The target was the ribonuclease VapC: MIGLDTNVLVRYMAQDDPIQSKIATDFIERRLTDSDPGFTSIVAMAETAWVLQHAYGLSGAEVARAIERTLQTDVLVVENEQEIFTATVALREGRGSFADALIAALGARAGCSATVTFDRRALRLPGFELLSVP

The starting design was a 75-residue minibinder: SEAEEIVEDIEENIDKVKDESLRALFLFSAWQKLVELVENGEDVEEAKEGKEKIKNLMKEFGFNDLADFLEEFEN

Predicted starting complex, target first:
Amino acid sequence: MIGLDTNVLVRYMAQDDPIQSKIATDFIERRLTDSDPGFTSIVAMAETAWVLQHAYGLSGAEVARAIERTLQTDVLVVENEQEIFTATVALREGRGSFADALIAALGARAGCSATVTFDRRALRLPGFELLSVP
Amino acid sequence: SEAEEIVEDIEENIDKVKDESLRALFLFSAWQKLVELVENGEDVEEAKEGKEKIKNLMKEFGFNDLADFLEEFEN
């Protein structure tokens, strides 16, 4: 099992560089196998989503589709894929950041009733509550 | 300032987050908010200082790959 860093994921998802995107695609689609898959951490996925939005100007919906196609790729093992899939709803709806949506989803998996924050922008996502200062 | 509040929240509470993935995501989320403040021209000097503090915390907790990633976007 081979770890994929954010740069490889960005080239694969964005298809933005005729040389490096082809190399990334060939690696993922022709070299990786079910018995020797690629691994993507939840942090690498959060980094990838941020780069696609911030550096490449993709919409939340475009990033969500790219992530979902990656989740459907049989030779990629994605950490916490259920939580990642849940967090793509936030991308499509333009509510908060993907990283905050992942935080909320991981908290809910652990049995938390809510995630507290001082950041009012996170309140646009389900699962967050504002922490008031006495 | 909003930048100072973001950093203070992290500094006071990050040790209480025991799961490594959650800890990394909280730090990354705080960093993203500080980047947004700089880009919007809000609390710029404080937000720049905050970005450095968050990056140093990432290194302290052993998230060196994440910290290295952020250095590519400091400008």

The site on VapC was mostly helical. It included a largely nonpolar patch of I42, V43, L102, I103 and L106, a surface formed by T6, A46, E47, W50, V51 and H54, and a charged group of D100, D119 and R121 near F118. The binder's helix 2 ran across all three, with helix 4 alongside W50 and helix 1 by F118 and R121. All structures and binding changes here were computed, not measured in the lab.

The first mutant, D65E, was predicted to leave binding about the same. Neither acid at this helix 4 position made steady contact with VapC. Elsewhere, the binder's E36 lost its salt bridge to the target's R121, at no apparent cost. The starting design was kept.

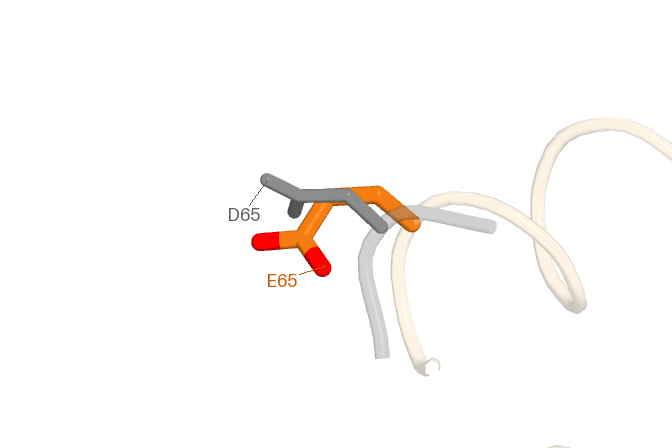
D65E, with no target residue close enough to draw; close-ups show the old side chain in gray, the new one in orange and target residues in blue. The close-ups each come from a single predicted structure, whose polar contacts are dashed; only those that persist from model to model count as bonds in the text.

For E72Q, the predicted effect was neutral. Glutamate and glutamine both only grazed the target's N7 from helix 4, suggesting that the negative charge contributed little.

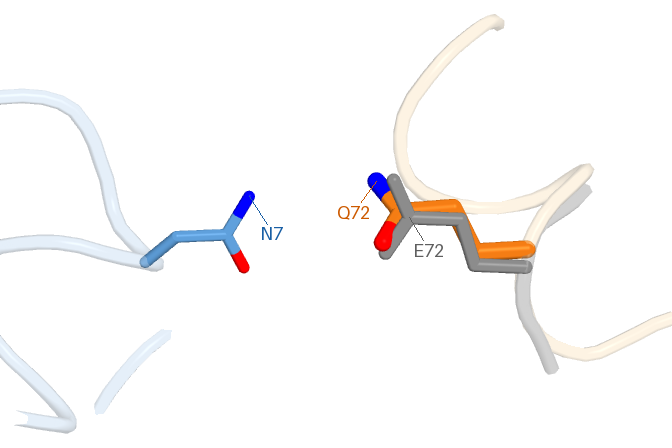
E72Q beside the target's N7.

F26T was predicted to strengthen binding. In helix 2, phenylalanine had packed against the target's I103, which the smaller threonine hardly reached, while the binder's neighboring L25 gained contact with the target's V43. Removing the ring may have let the helix settle better on the nonpolar patch. This mutant became the best design so far, and later substitutions were added to it.

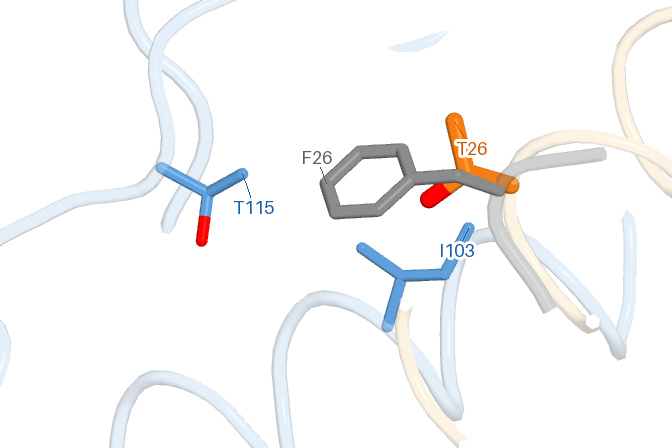
F26T with the target's I103 and T115.

The predicted effect of L22M+E72I was negative. Methionine in helix 2 lay against the target's I103 and L106 just as leucine had, and isoleucine at 72 lost the faint contact with the target's N7. A more flexible side chain on the patch or an exposed nonpolar one on helix 4 could have been responsible, but the two were not separated. Both were dropped.

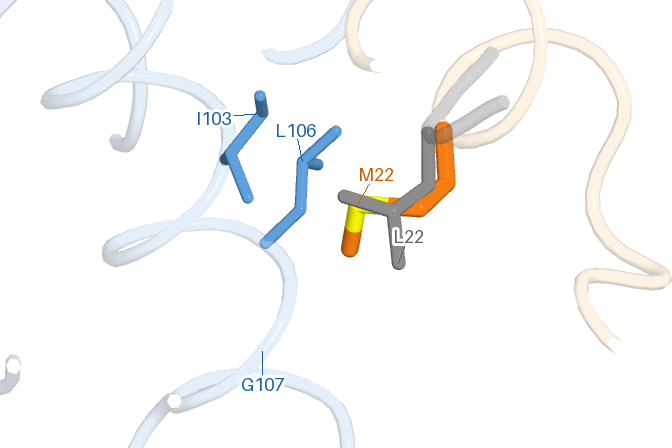
L22M with the target's I103, L106 and G107.

K33I+L66I made little difference to predicted binding and was not kept. Isoleucine at 33, in helix 2, still touched the target's D119 but could not form lysine's salt bridges to D100 and D119. At 66, in helix 4, isoleucine retained the target's V43 and lost E47. Unless the substitutions offset each other, those salt bridges were worth little, perhaps because water competes well for exposed charges.

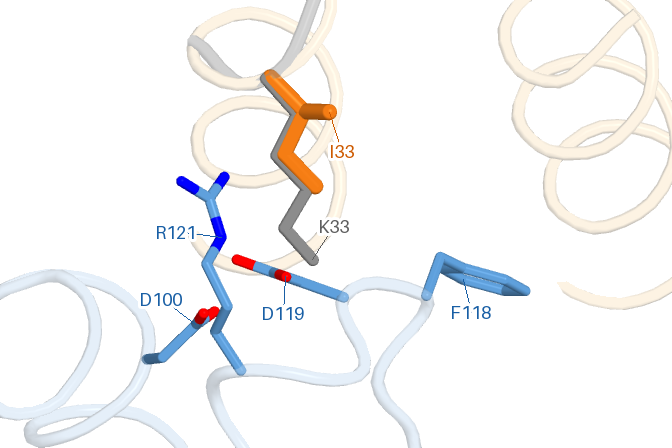
K33I with the target's D100, F118, D119 and R121.

With D9E, predicted binding was essentially unchanged. Both acids rested against the target's F118 from helix 1, so the extra methylene seemed to offer nothing, and D9 stayed.

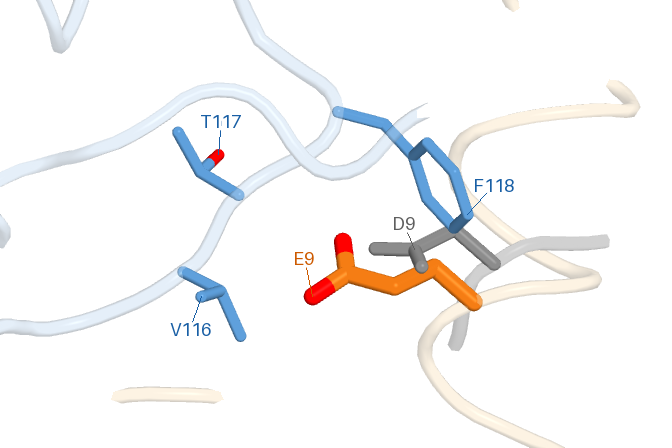
D9E with the target's V116, T117 and F118.

F69V was predicted to weaken binding. The phenylalanine in helix 4 had spanned the target's T6, E47, W50 and V51, whereas valine reached only T6 and E47. New contacts from the binder's A24 to the target's V43, and from the binder's L70 to the target's W50, did not make up for it. The position appeared to need the ring's reach, and F69 was retained.

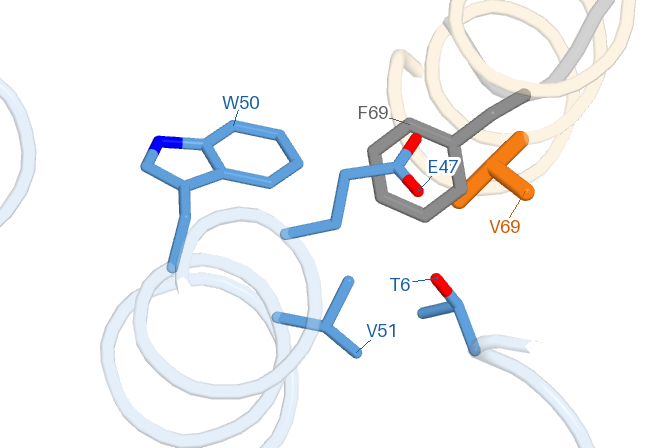
F69V with the target's T6, E47, W50 and V51.

K33R had a neutral predicted effect and was set aside. Despite keeping the positive charge, arginine made no steady contact with VapC, losing the salt bridges to its D100 and D119. The binder's D9 also left the target's F118. This single substitution was clearer evidence that these contacts were dispensable.

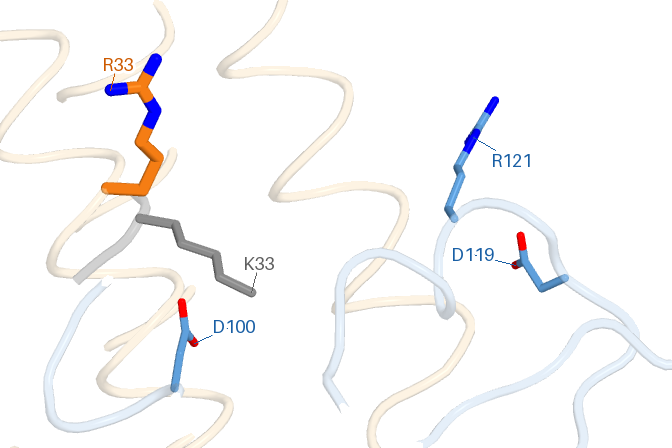
K33R with the target's D100, D119 and R121.

For L66I+F69L, the predicted effect was strongly negative. Isoleucine at 66 kept the target's E47 but lost V43, and of the phenylalanine's partners, leucine at 69 retained only the target's T6. Since L66I had been tolerated alongside K33I, losing the ring was the likelier cause, although this pair could not prove it. Neither substitution was carried forward.

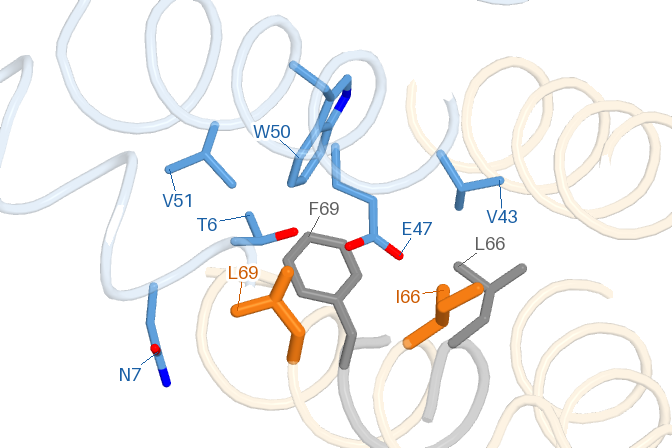
L66I+F69L with the target's T6, N7, V43, E47, W50 and V51.

V35Y+E72K was predicted to strengthen binding. Valine in helix 2 had only brushed the target's W50 and H54, but tyrosine packed against W50. Lysine at 72 remained at the fringe, by the target's N7. Meanwhile the binder's E39 lost its hydrogen bond to the target's H54, and the binder's F69 came off W50. Aromatic packing by Y35 was a plausible source of the gain, though the charge reversal at 72 may also have helped. Both substitutions joined F26T in the best design so far.

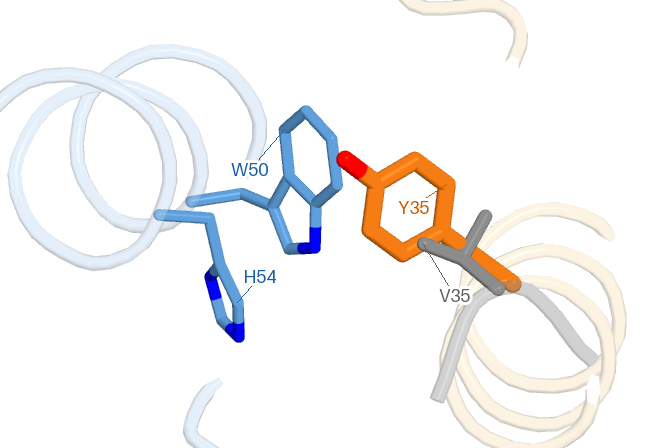
V35Y with the target's W50 and H54.

S21Y was predicted to weaken binding sharply and was discarded. Serine in helix 2 had sat just within reach of the target's I42, V43 and E79. Tyrosine packed against all of them and hydrogen-bonded to E79, while farther along the helix the binder's E36 lost its salt bridge to the target's R121. The added contacts did not explain the result. Possibly the ring was too bulky for the gap and disturbed the seating of the helix.

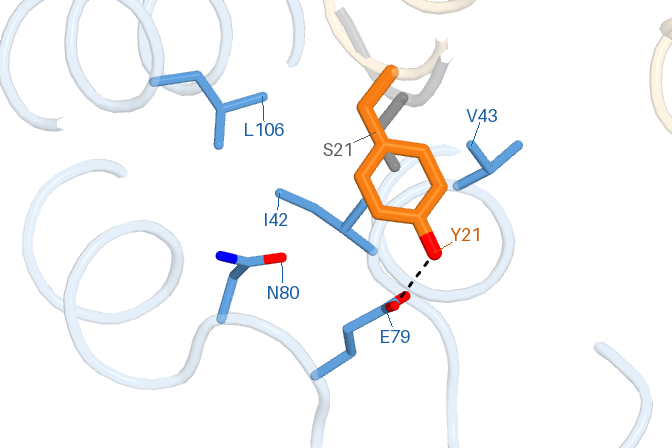
S21Y with the target's I42, V43, E79, N80 and L106.

E8K+D65E left predicted binding about where it was, and the pair was not adopted. Position 8 in helix 1 and position 65 in helix 4 had no steady partner on VapC before or after, which probably explained why even a charge reversal went unnoticed.

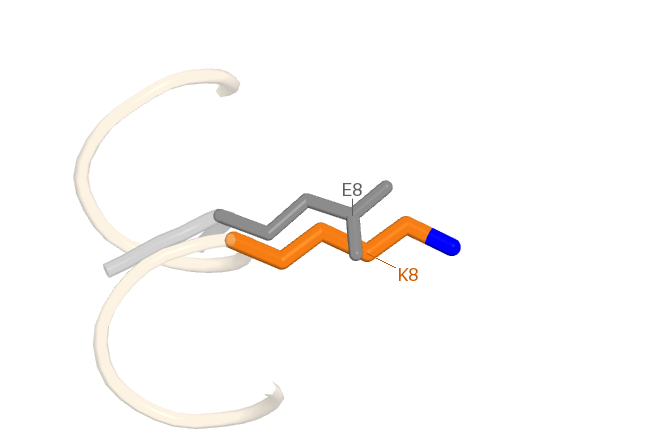
E8K, with no target residue close enough to draw.

D9E, now in the design carrying Y35 and K72, again had a neutral predicted effect. Glutamate lay against the target's F118 as aspartate did, and D9 was kept.

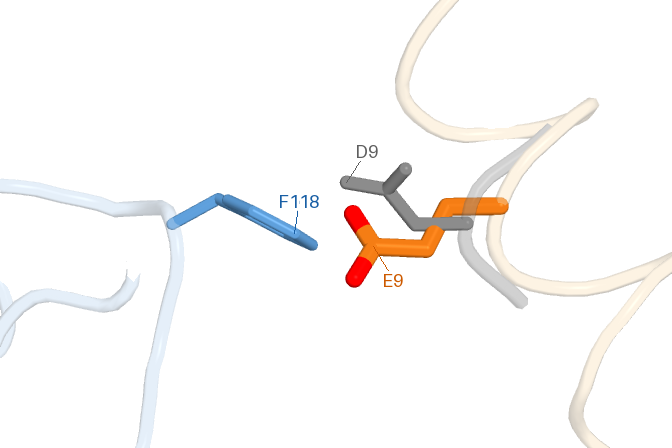
D9E beside the target's F118.

The predicted effect of F63H was positive. Neither residue at this loop position made steady contact with VapC, so any benefit was presumably indirect. In nearby helix 4, F69 regained the target's W50 and F73 lost the target's V51. The more polar ring may have altered how the loop positioned that helix, but the contacts did not establish a cause. H63 became part of the best design so far.

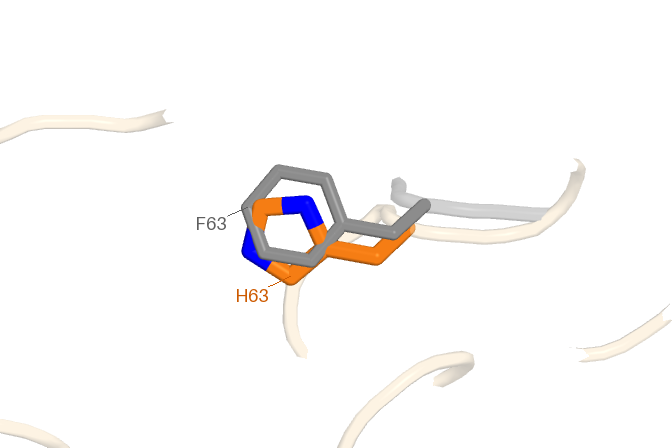
F63H, with no target residue close enough to draw.

L25S brought a large predicted loss of binding and was rejected. From helix 2, leucine had packed into the target's I42, L102 and I103, whereas serine only skimmed A99, L102, I103 and L106. The binder's F69 also lost the target's T6. A small polar side chain probably left the hydrophobic patch poorly filled.

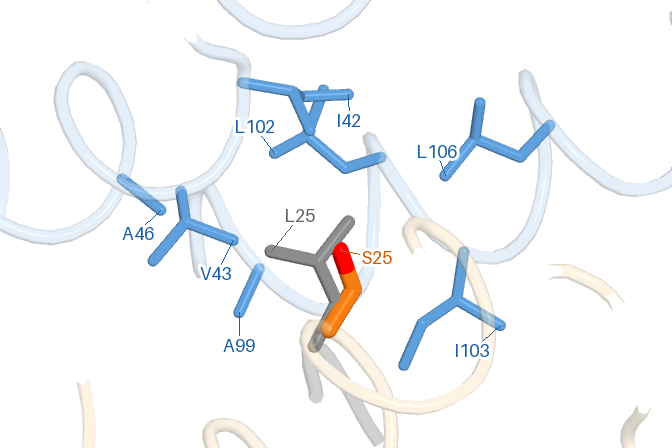
L25S with the target's I42, V43, A46, A99, L102, I103 and L106.

Q32M+F69I had a strongly negative predicted effect and was dropped. The binder's Q32, in helix 2, had rested on the target's W50, and its F69 had covered the target's T6, E47, W50 and V51. The mutant could not be placed on VapC with confidence, so its new contacts were unknown. The result fitted the earlier aliphatic replacements of F69, but methionine at 32 may have shared the blame.

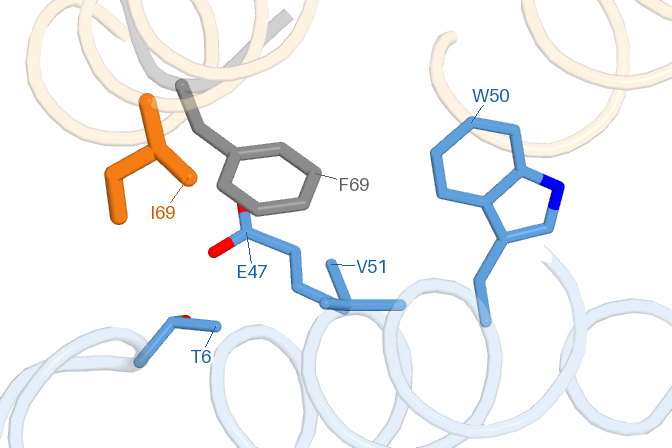
F69I with the target's T6, E47, W50 and V51.

Q32K alone was predicted to weaken binding greatly. Lysine still lay against the target's W50, but the salt bridges from the binder's E2 to the target's R121 and from the binder's K33 to the target's D100 disappeared. Given the tolerance at 33, these losses were perhaps signs of a shifted pose more than its cause. A charge may have been harder to accommodate beside W50 than a neutral amide, and Q32 stayed.

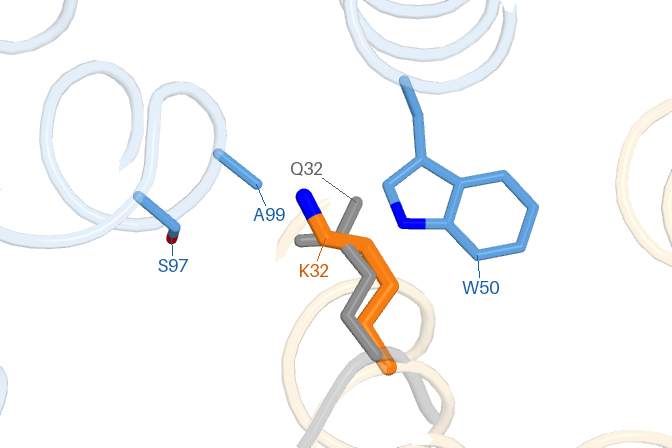
Q32K with the target's W50, S97 and A99.

For F73H, the predicted effect was negative. Phenylalanine in helix 4 had packed on the target's W50, while histidine touched V51 instead. The smaller, more polar ring seemed a poorer partner for the tryptophan, so F73 was retained.

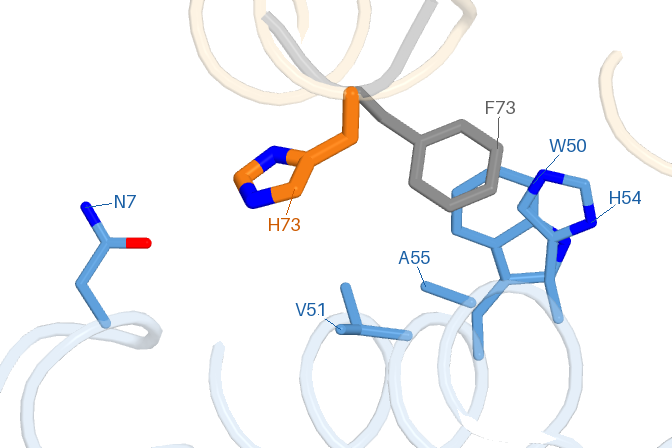
F73H with the target's N7, W50, V51, H54 and A55.

E2L was predicted to make little difference and was not kept. Glutamate in helix 1 had formed a salt bridge with the target's R121, and leucine made no steady contact. This charge pair too appeared to add little.

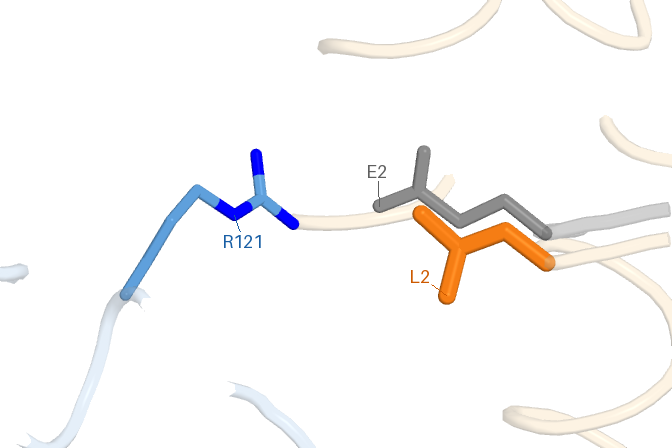
E2L beside the target's R121.

The best design overall was F26T+V35Y+F63H+E72K, with a confidently modelled interface and much stronger predicted binding than the starting design: SEAEEIVEDIEENIDKVKDESLRALTLFSAWQKLYELVENGEDVEEAKEGKEKIKNLMKEFGHNDLADFLEKFEN

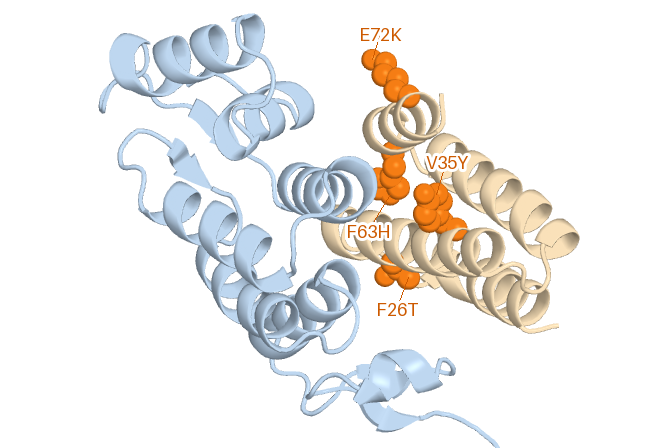
The final complex, with the target in pale blue, the binder in pale orange and the side chains that differ from the start as orange spheres.

The predictions favored a binder that covered two hydrophobic areas of VapC. Around the target's W50, they favored phenylalanine at binder positions 69 and 73, and neutral glutamine over lysine at 32. Every mutant with an aliphatic residue at 69 lost ground. Tyrosine at 35 added packing on W50, though its predicted benefit was seen only together with K72. The binder's F28 and W31 also lay on W50 but were never varied.

On the target's I42, L102, I103 and L106 patch, the predictions favored a substantial nonpolar side chain at binder position 25, with leucine also retained at 22. Beside these, smaller residues did better than aromatic ones: serine over tyrosine at 21 and threonine over phenylalanine at 26. Away from the interface, histidine was preferred to phenylalanine at 63. The salt bridges from binder positions 2 and 33 to the target's D100, D119 and R121 could be given up with little predicted cost, and the changes tried at 8, 9 and 65 hardly mattered. What the predictions argued against was bulk at 21, a small polar residue at 25, a positive charge at 32 and the loss of either phenyl ring at 69 or 73.